Design review of a minibinder against a bacterial four helix bundle protein

The starting design is a 63-residue minibinder, with four strands and a helix, that sits against the helices of its target, a bacterial four helix bundle protein. Every structure and outcome described here is a computed prediction, and none comes from the bench.

Target sequence: MTYERFEDLPVWKAAIDLAERIYALTEKTPFSRKYSLRDQLERATLSISNNVAEGFERGTTQELLTFLYIARGSAGEVRSILCFIERLKAFQDLKSEISNLKSQAESISRQLRAWADSLQNSDIKGQRYLNEKEKRLVQSKKKRDEFVATLKNYQKPKD

Starting design: DDYYFFPFEIEFNGIEFDISVLILPDGKYEVFVDSGERSEFFIAENQDEGARITAEVMERFSQ

The predicted pose of the binder on its target:
């Protein structure tokens, strides 16, 4: 549960992967001479991982929460731009790739929310709310173990 | 409303994979697979499909 460096954070890694794919996308012909569009999309994308890293380095829960919400806003901006360009004829050949990037940006947004919710809930003292958090953690570990077991079954050597 | 998120590491064919799974309220699985050199994101309809595709992705990344 504890990470020593922001580079080890799963959501940071996902944001970097999104950034690599967005930069590959903006190299393609429909983006030629659309300098403002490229700049906005590229900056919003890097803002996700950079705000995660900044929040991590600031060292207090309140500052981390602030930067997680800022990062989530940037993920929304990426998705909004992708929603716009997928409606343009110039980008018709890229629709499948754009759809996948939208889904990835949405997933990152959900991951950021999950982390922020976890941080906020850790400060709650109510008996009922603490019991629900513990129940969710137990359920999450159970779901992880089930997924890993199924994954290993699919990885077993066959002839 | 409620979802489950779990990151984990697993070794396959000498490669250490970082995998993140997000389970949505509708039961869909959002999966991110990272080998350090390659990564892939996909959405599966359920747990079994998510695990199966993860295994396929890890196999491809090992080639």

The binder's first strand and helix gather around the target stretch from Arg136 to Gln155, with Phe147 and Leu151 at its hydrophobic centre. A face of the binder's sheet covers a second target patch, spanning Pro10 to Arg21 and Ser103 to Gln111. Each round makes swaps in the incumbent, the best binder so far.

Round 1 makes Tyr3→His/Phe12→Glu. Tyr3, in a loop, hydrogen bonds through its backbone to target Arg136, and Phe12, on the first strand, rests on target Gln155. Compared with the incumbent, the variant shows a large loss of predicted affinity. It cannot be placed reliably on the target, so contacts offer no explanation.

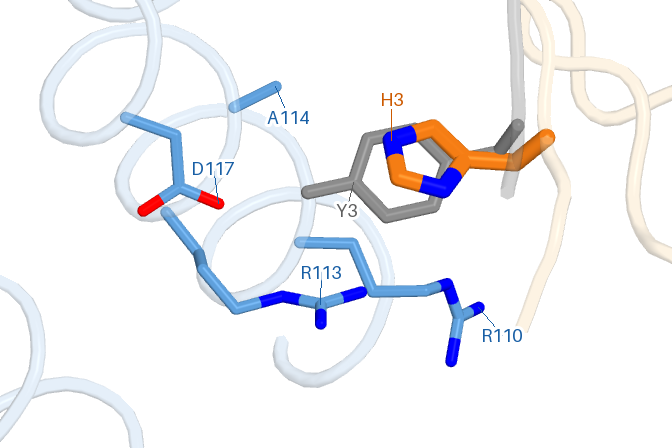
Tyr3→His near target Arg110, Arg113, Ala114 and Asp117, with the old side chain gray, the new one orange and the target's residues blue. In every panel, a dashed line is a polar contact in that particular model; the discussion ignores those that don't recur across predictions.

Round 2 makes Glu30→Gln/Asp34→Asn on the third strand. Glu30 hydrogen bonds to target Ser107 and pairs with Arg110, while Asp34 grazes target Lys13. Predicted affinity is maintained, and the incumbent stays. Gln30 keeps the hydrogen bond without the salt bridge, suggesting that this charge is dispensable.

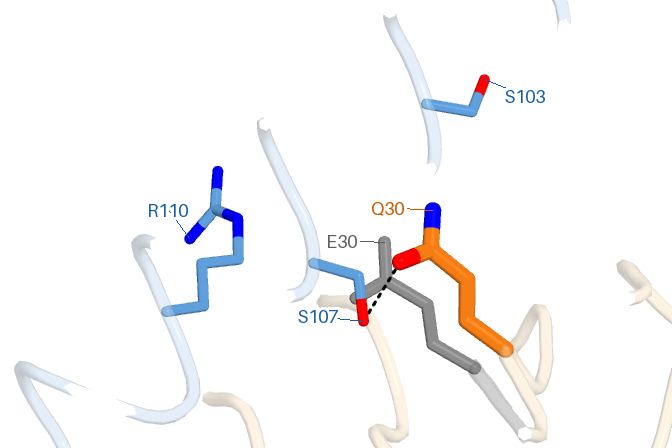
Glu30→Gln beside target Ser103, Ser107 and Arg110.

Round 3 makes Phe5→Tyr/Gln47→Arg. Phe5, on the first strand, lies against target Gln111. Gln47, on the helix, touches target Phe147 and hydrogen bonds to Thr150 and the Glu146 backbone. In this variant the modelled interaction is strengthened, and both swaps carry forward. Tyr5 adds a hydrogen bond to target Gln111 and reaches Ala114, though a backbone bond to Ser140 goes. Arg47 forms a salt bridge with target Glu146. Either new polar contact could account for the gain.

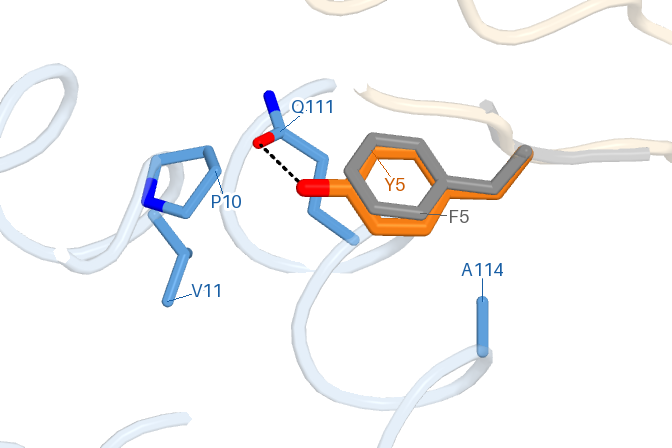
Phe5→Tyr among target Pro10, Val11, Gln111 and Ala114.

Round 4 makes Leu24→Tyr/Glu40→Lys. Leu24, on the second strand, leans on target Arg110, and Glu40, on the fourth, brushes target Arg21. With these in place, predicted binding falls sharply, and no dependable pose emerges. A bulkier ring or a positive charge near arginine could be responsible.

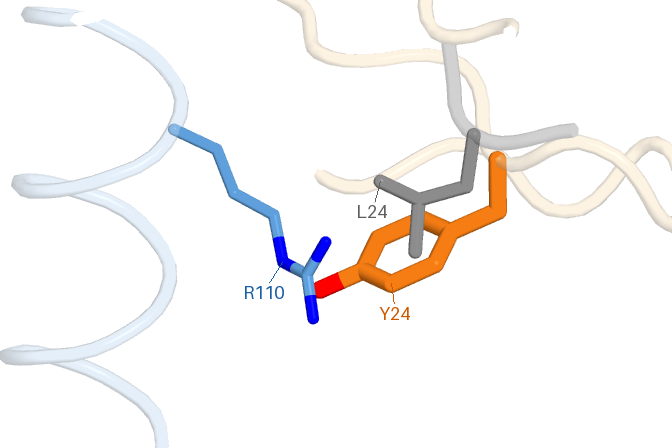
Leu24→Tyr beside target Arg110.

Round 5 makes Tyr3→Trp/Ile43→Leu. In the incumbent, Tyr3 lies against target Arg113 and hydrogen bonds to it, while Ile43, on the fourth strand, skims target Ser103. By comparison, the variant loses predicted affinity. Trp3 trades target Arg113 for Ala114, and Leu43 has no lasting contact. The tyrosine hydroxyl may be what is missed.

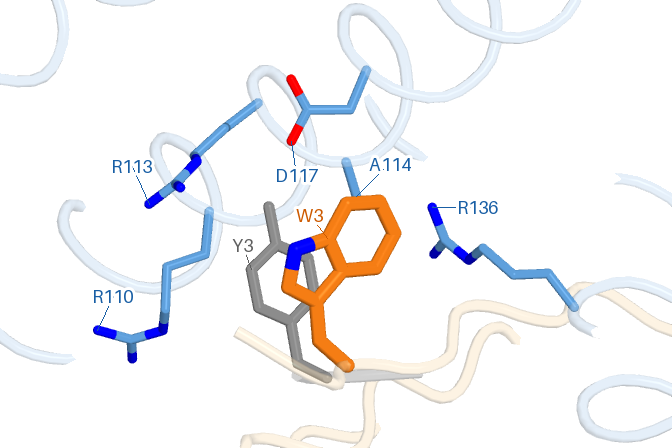
Tyr3→Trp among target Arg110, Arg113, Ala114, Asp117 and Arg136.

Round 6 makes Ile23→Ala/Ala51→Thr. Ile23, on the second strand, meets target Lys143, and Ala51, on the helix, nestles among target Phe147, Thr150 and Leu151. Predicted affinity worsens greatly. Ala23 hardly reaches its partner. Thr51 picks up target Tyr154, while binder Arg47 and Asp48 lose their hydrogen bonds to target Thr150 and Tyr154. The branched threonine may crowd the helix, although the lost isoleucine packing could matter as much.

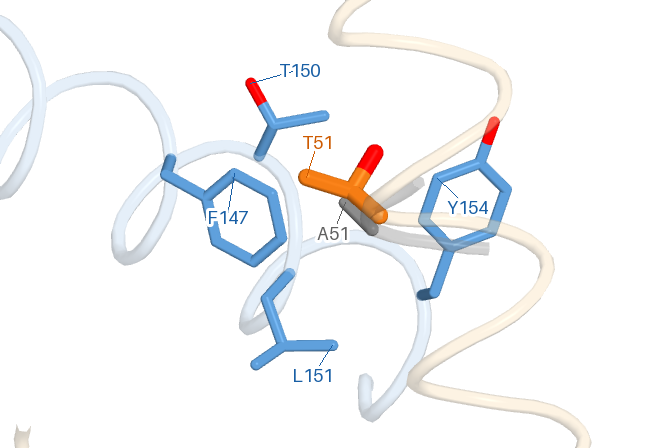
Ala51→Thr among target Phe147, Thr150, Leu151 and Tyr154.

Round 7 makes Pro7→Arg/Phe12→Ile on the first strand, where the old residues touch target Pro10 and Gln155 respectively. The modelled interaction is much weakened. Both contacts persist, so they do not explain the drop.

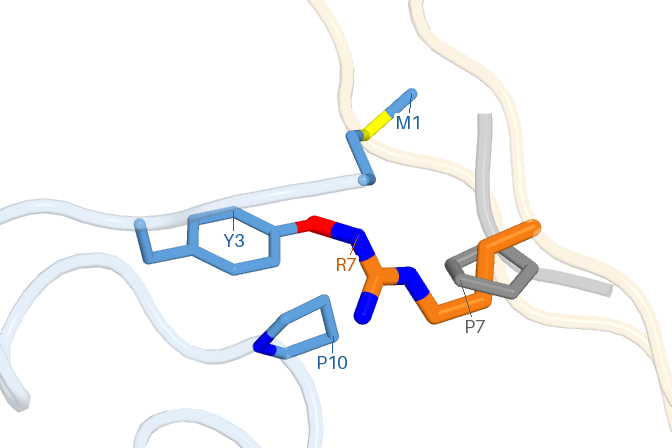
Pro7→Arg near the target's Met1, Tyr3 and Pro10.

Round 8 makes Ile10→Thr/Asp34→Glu. Ile10, on the first strand, lies along target Lys152, and Asp34 now has a salt bridge with target Lys13. With both swaps, predicted binding falls. Thr10 holds no steady contact, and Glu34 touches the lysine without the salt bridge. Lost hydrophobic packing and poorer charge geometry are both plausible causes.

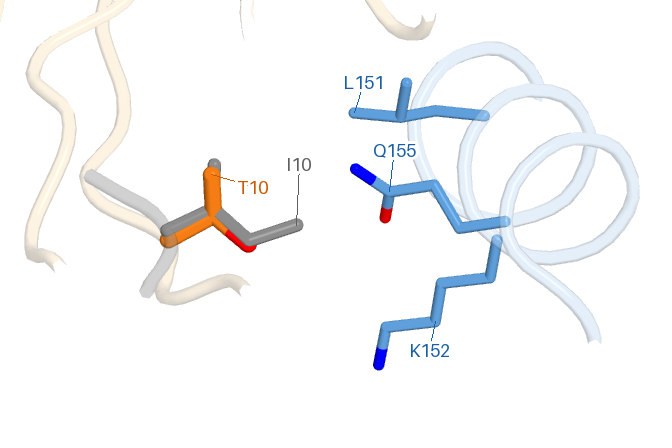
Ile10→Thr near target Leu151, Lys152 and Gln155.

Round 9 makes Phe41→Leu/Arg52→Tyr. Phe41, on the fourth strand, covers target Ser103, Gln104 and Ser107, and Arg52, on the helix, rests against target Tyr154. Relative to the incumbent, this binder shows a large loss of computed affinity. Its placement is uncertain. Leucine may cover less than the flat ring, but the two swaps cannot be separated.

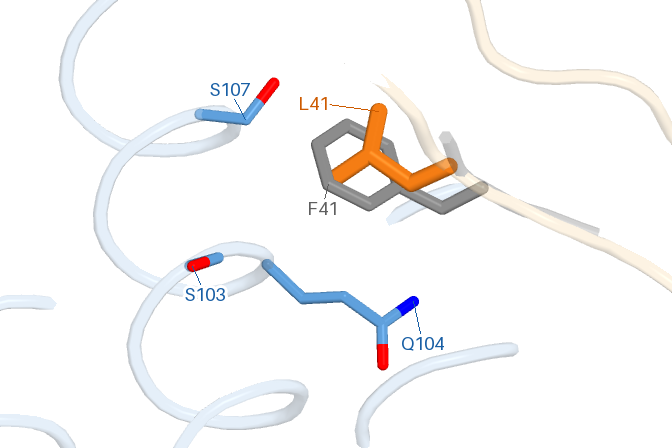
Phe41→Leu beside target Ser103, Gln104 and Ser107.

Round 10 makes Tyr5→Leu/Leu24→Met. Tyr5 engages target Gln111 and Ala114, and Leu24 touches target Arg110. Predicted affinity worsens. Met24 keeps its contact, whereas Leu5 loses the hydrogen bond and only grazes target Gln111 and Ser140, making it the likelier cause.

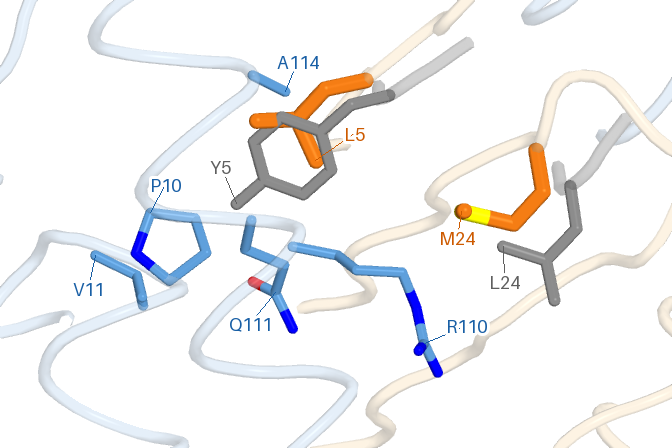
Tyr5→Leu/Leu24→Met with target Pro10, Val11, Arg110, Gln111 and Ala114.

Round 11 makes Glu30→Tyr/Met58→Thr. Glu30 links target Ser107 and Arg110, and Met58, on the helix, lies against target Leu151. The modelled interaction is greatly weakened, with no trustworthy pose. Since glutamine is tolerated at binder position 30, tyrosine's bulk or the loss of methionine seems more likely to blame than the missing charge.

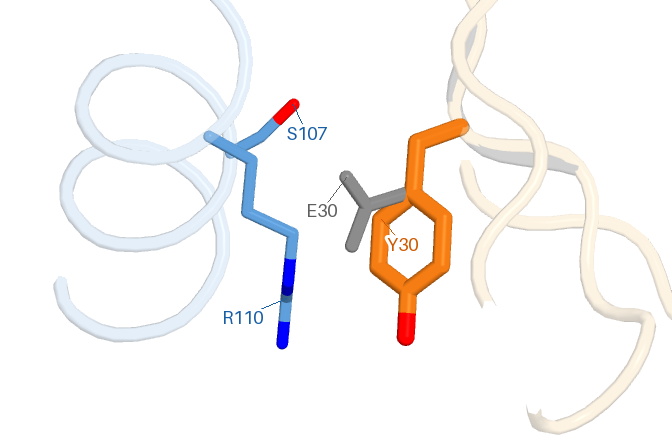
Glu30→Tyr, laid onto the earlier design's pose, beside target Ser107 and Arg110.

Round 12 makes Phe6→Val/Tyr29→His. Phe6, on the first strand, spans target Lys143, Arg144 and Phe147, and Tyr29, on the third, also meets target Phe147. With these in place, predicted binding falls. His29 retains its contact, but Val6 reaches only target Arg144, suggesting that valine is too short.

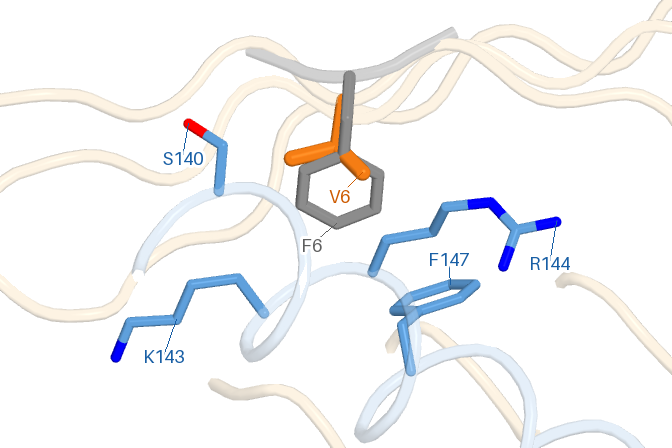
Phe6→Val among target Ser140, Lys143, Arg144 and Phe147.

Round 13 makes Asp18→Gln/Phe32→Leu. Asp18, on the second strand, forms a salt bridge with target Lys13, and Phe32, on the third, covers target Lys13, Ala14 and Asp17. Against the incumbent, the variant shows a steep loss of expected affinity. No reliable pose results. Disturbing neighbouring contacts together may loosen this patch.

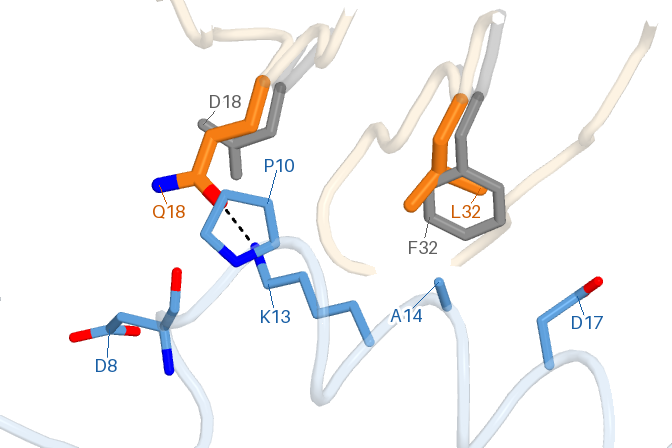
Asp18→Gln/Phe32→Leu with target Asp8, Pro10, Lys13, Ala14 and Asp17.

Round 14 makes Leu22→Val/Arg47→His. Leu22, on the second strand, touches target Arg110 and Gln111, while Arg47 pairs with target Glu146. Predicted affinity improves, and both swaps carry forward. Val22 keeps target Arg110. His47 gives up the salt bridge but fits against target Phe147 and Thr150, hydrogen bonding to Thr150 and the Glu146 backbone. Binder Tyr3 and Ala51 also gain contacts, so the smaller side chains may allow closer seating.

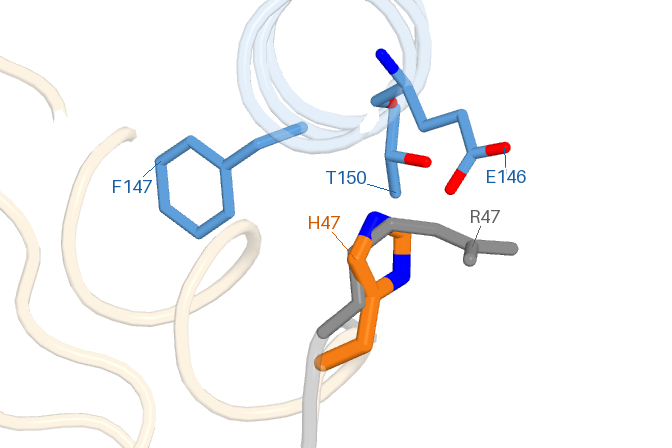
Arg47→His beside target Glu146, Phe147 and Thr150.

Round 15 makes Ile19→Thr/Phe32→Gln. Ile19, on the second strand, just reaches target Leu151, and Phe32 still covers target Lys13, Ala14 and Asp17. The modelled interaction is preserved, and the incumbent stays. Thr19 makes no lasting contact, while Gln32 hydrogen bonds to target Asp17 and Gln104. Those bonds may offset the missing ring and the hydrogen bonds lost by binder Ser39 and Asp48.

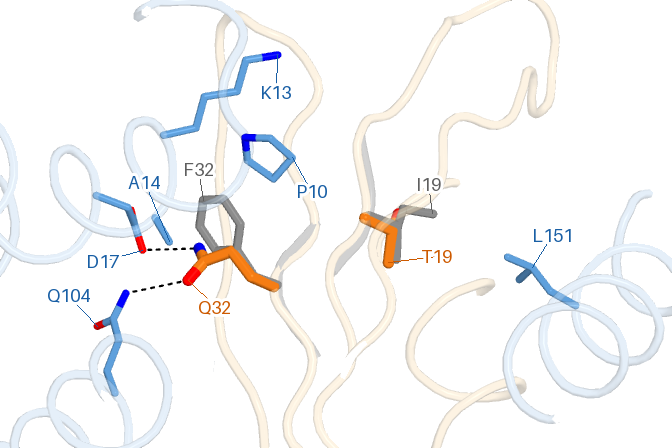
Ile19→Thr/Phe32→Gln with target Pro10, Lys13, Ala14, Asp17, Gln104 and Leu151.

Round 16 makes Asp2→Ser/Phe6→Leu. Asp2, in the opening loop, has a salt bridge with target Arg136, and Phe6 spans target Lys143, Arg144 and Phe147. With both swaps, predicted binding stays level, and neither is kept. Ser2 hydrogen bonds to the same arginine, and Leu6 touches target Ser140, Lys143 and Arg144. Leucine appears to supply reach that valine lacks.

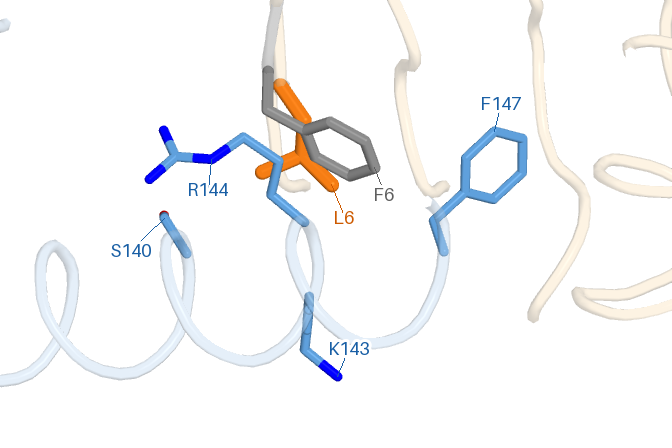
Phe6→Leu among target Ser140, Lys143, Arg144 and Phe147.

Round 17 makes Asp18→Met/Tyr29→His. Asp18 pairs with target Lys13, and Tyr29 rests on target Phe147. Compared with the incumbent, this binder gains predicted affinity and replaces it. His29 keeps its contact, and Met18 lies across target Pro10 and Lys13, while binder Asp34 still pairs with that lysine. Methionine plausibly suits the proline ring and the lysine's hydrocarbon stem, though neither swap is tested alone.

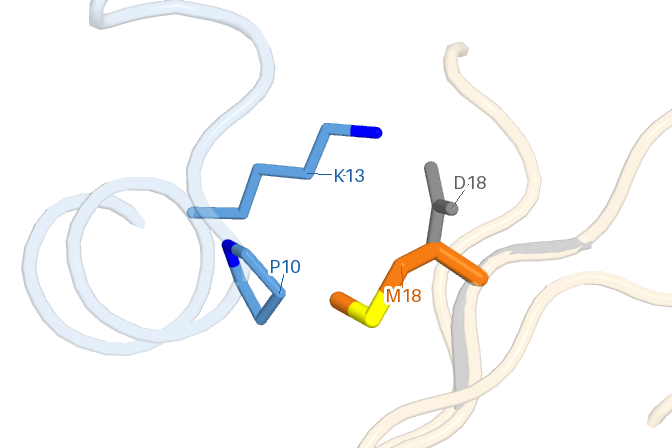
Asp18→Met beside target Pro10 and Lys13.

The best design overall comes from round 17 and carries Phe5→Tyr/Asp18→Met/Leu22→Val/Tyr29→His/Gln47→His. It is predicted to bind far better than the start, with a confidently modelled interface.

Final design: DDYYYFPFEIEFNGIEFMISVVILPDGKHEVFVDSGERSEFFIAENHDEGARITAEVMERFSQ

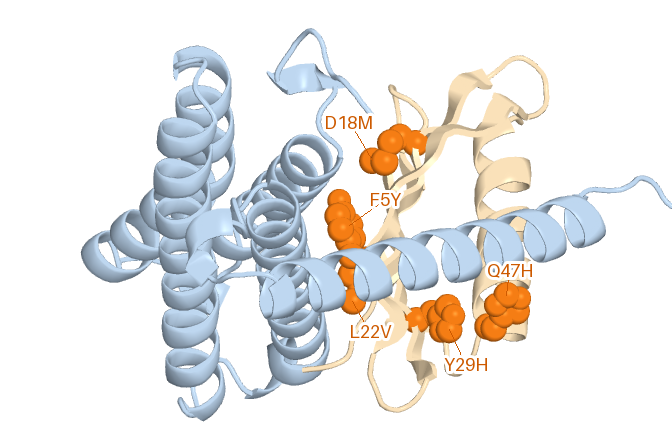
The whole final complex, with the target pale blue, the binder pale orange and the side chains that differ from the start as orange spheres.

The predictions favor a binder that surrounds target Phe147 and Leu151 with hydrophobic side chains, here Phe6, Phe8, Val21, Ala51 and Met58. Binder position 6 seems to need the reach of phenylalanine or leucine, position 51 a small residue, and position 47 a hydrogen bonding one such as histidine. Across the second patch, they favor binder tyrosines at 3 and 5, methionine at 18, valine at 22, glutamate or glutamine at 30, phenylalanine or glutamine at 32, and a retained ring at 41. Close packing and hydrogen bonds appear to matter more than keeping every salt bridge.

The predictions discourage shrinking binder Ile10, Ile23 or Met58, placing large rings at 24 or 30, and replacing Tyr3, Pro7 or Phe12. All swaps come in pairs, so each preference for a single position remains an inference.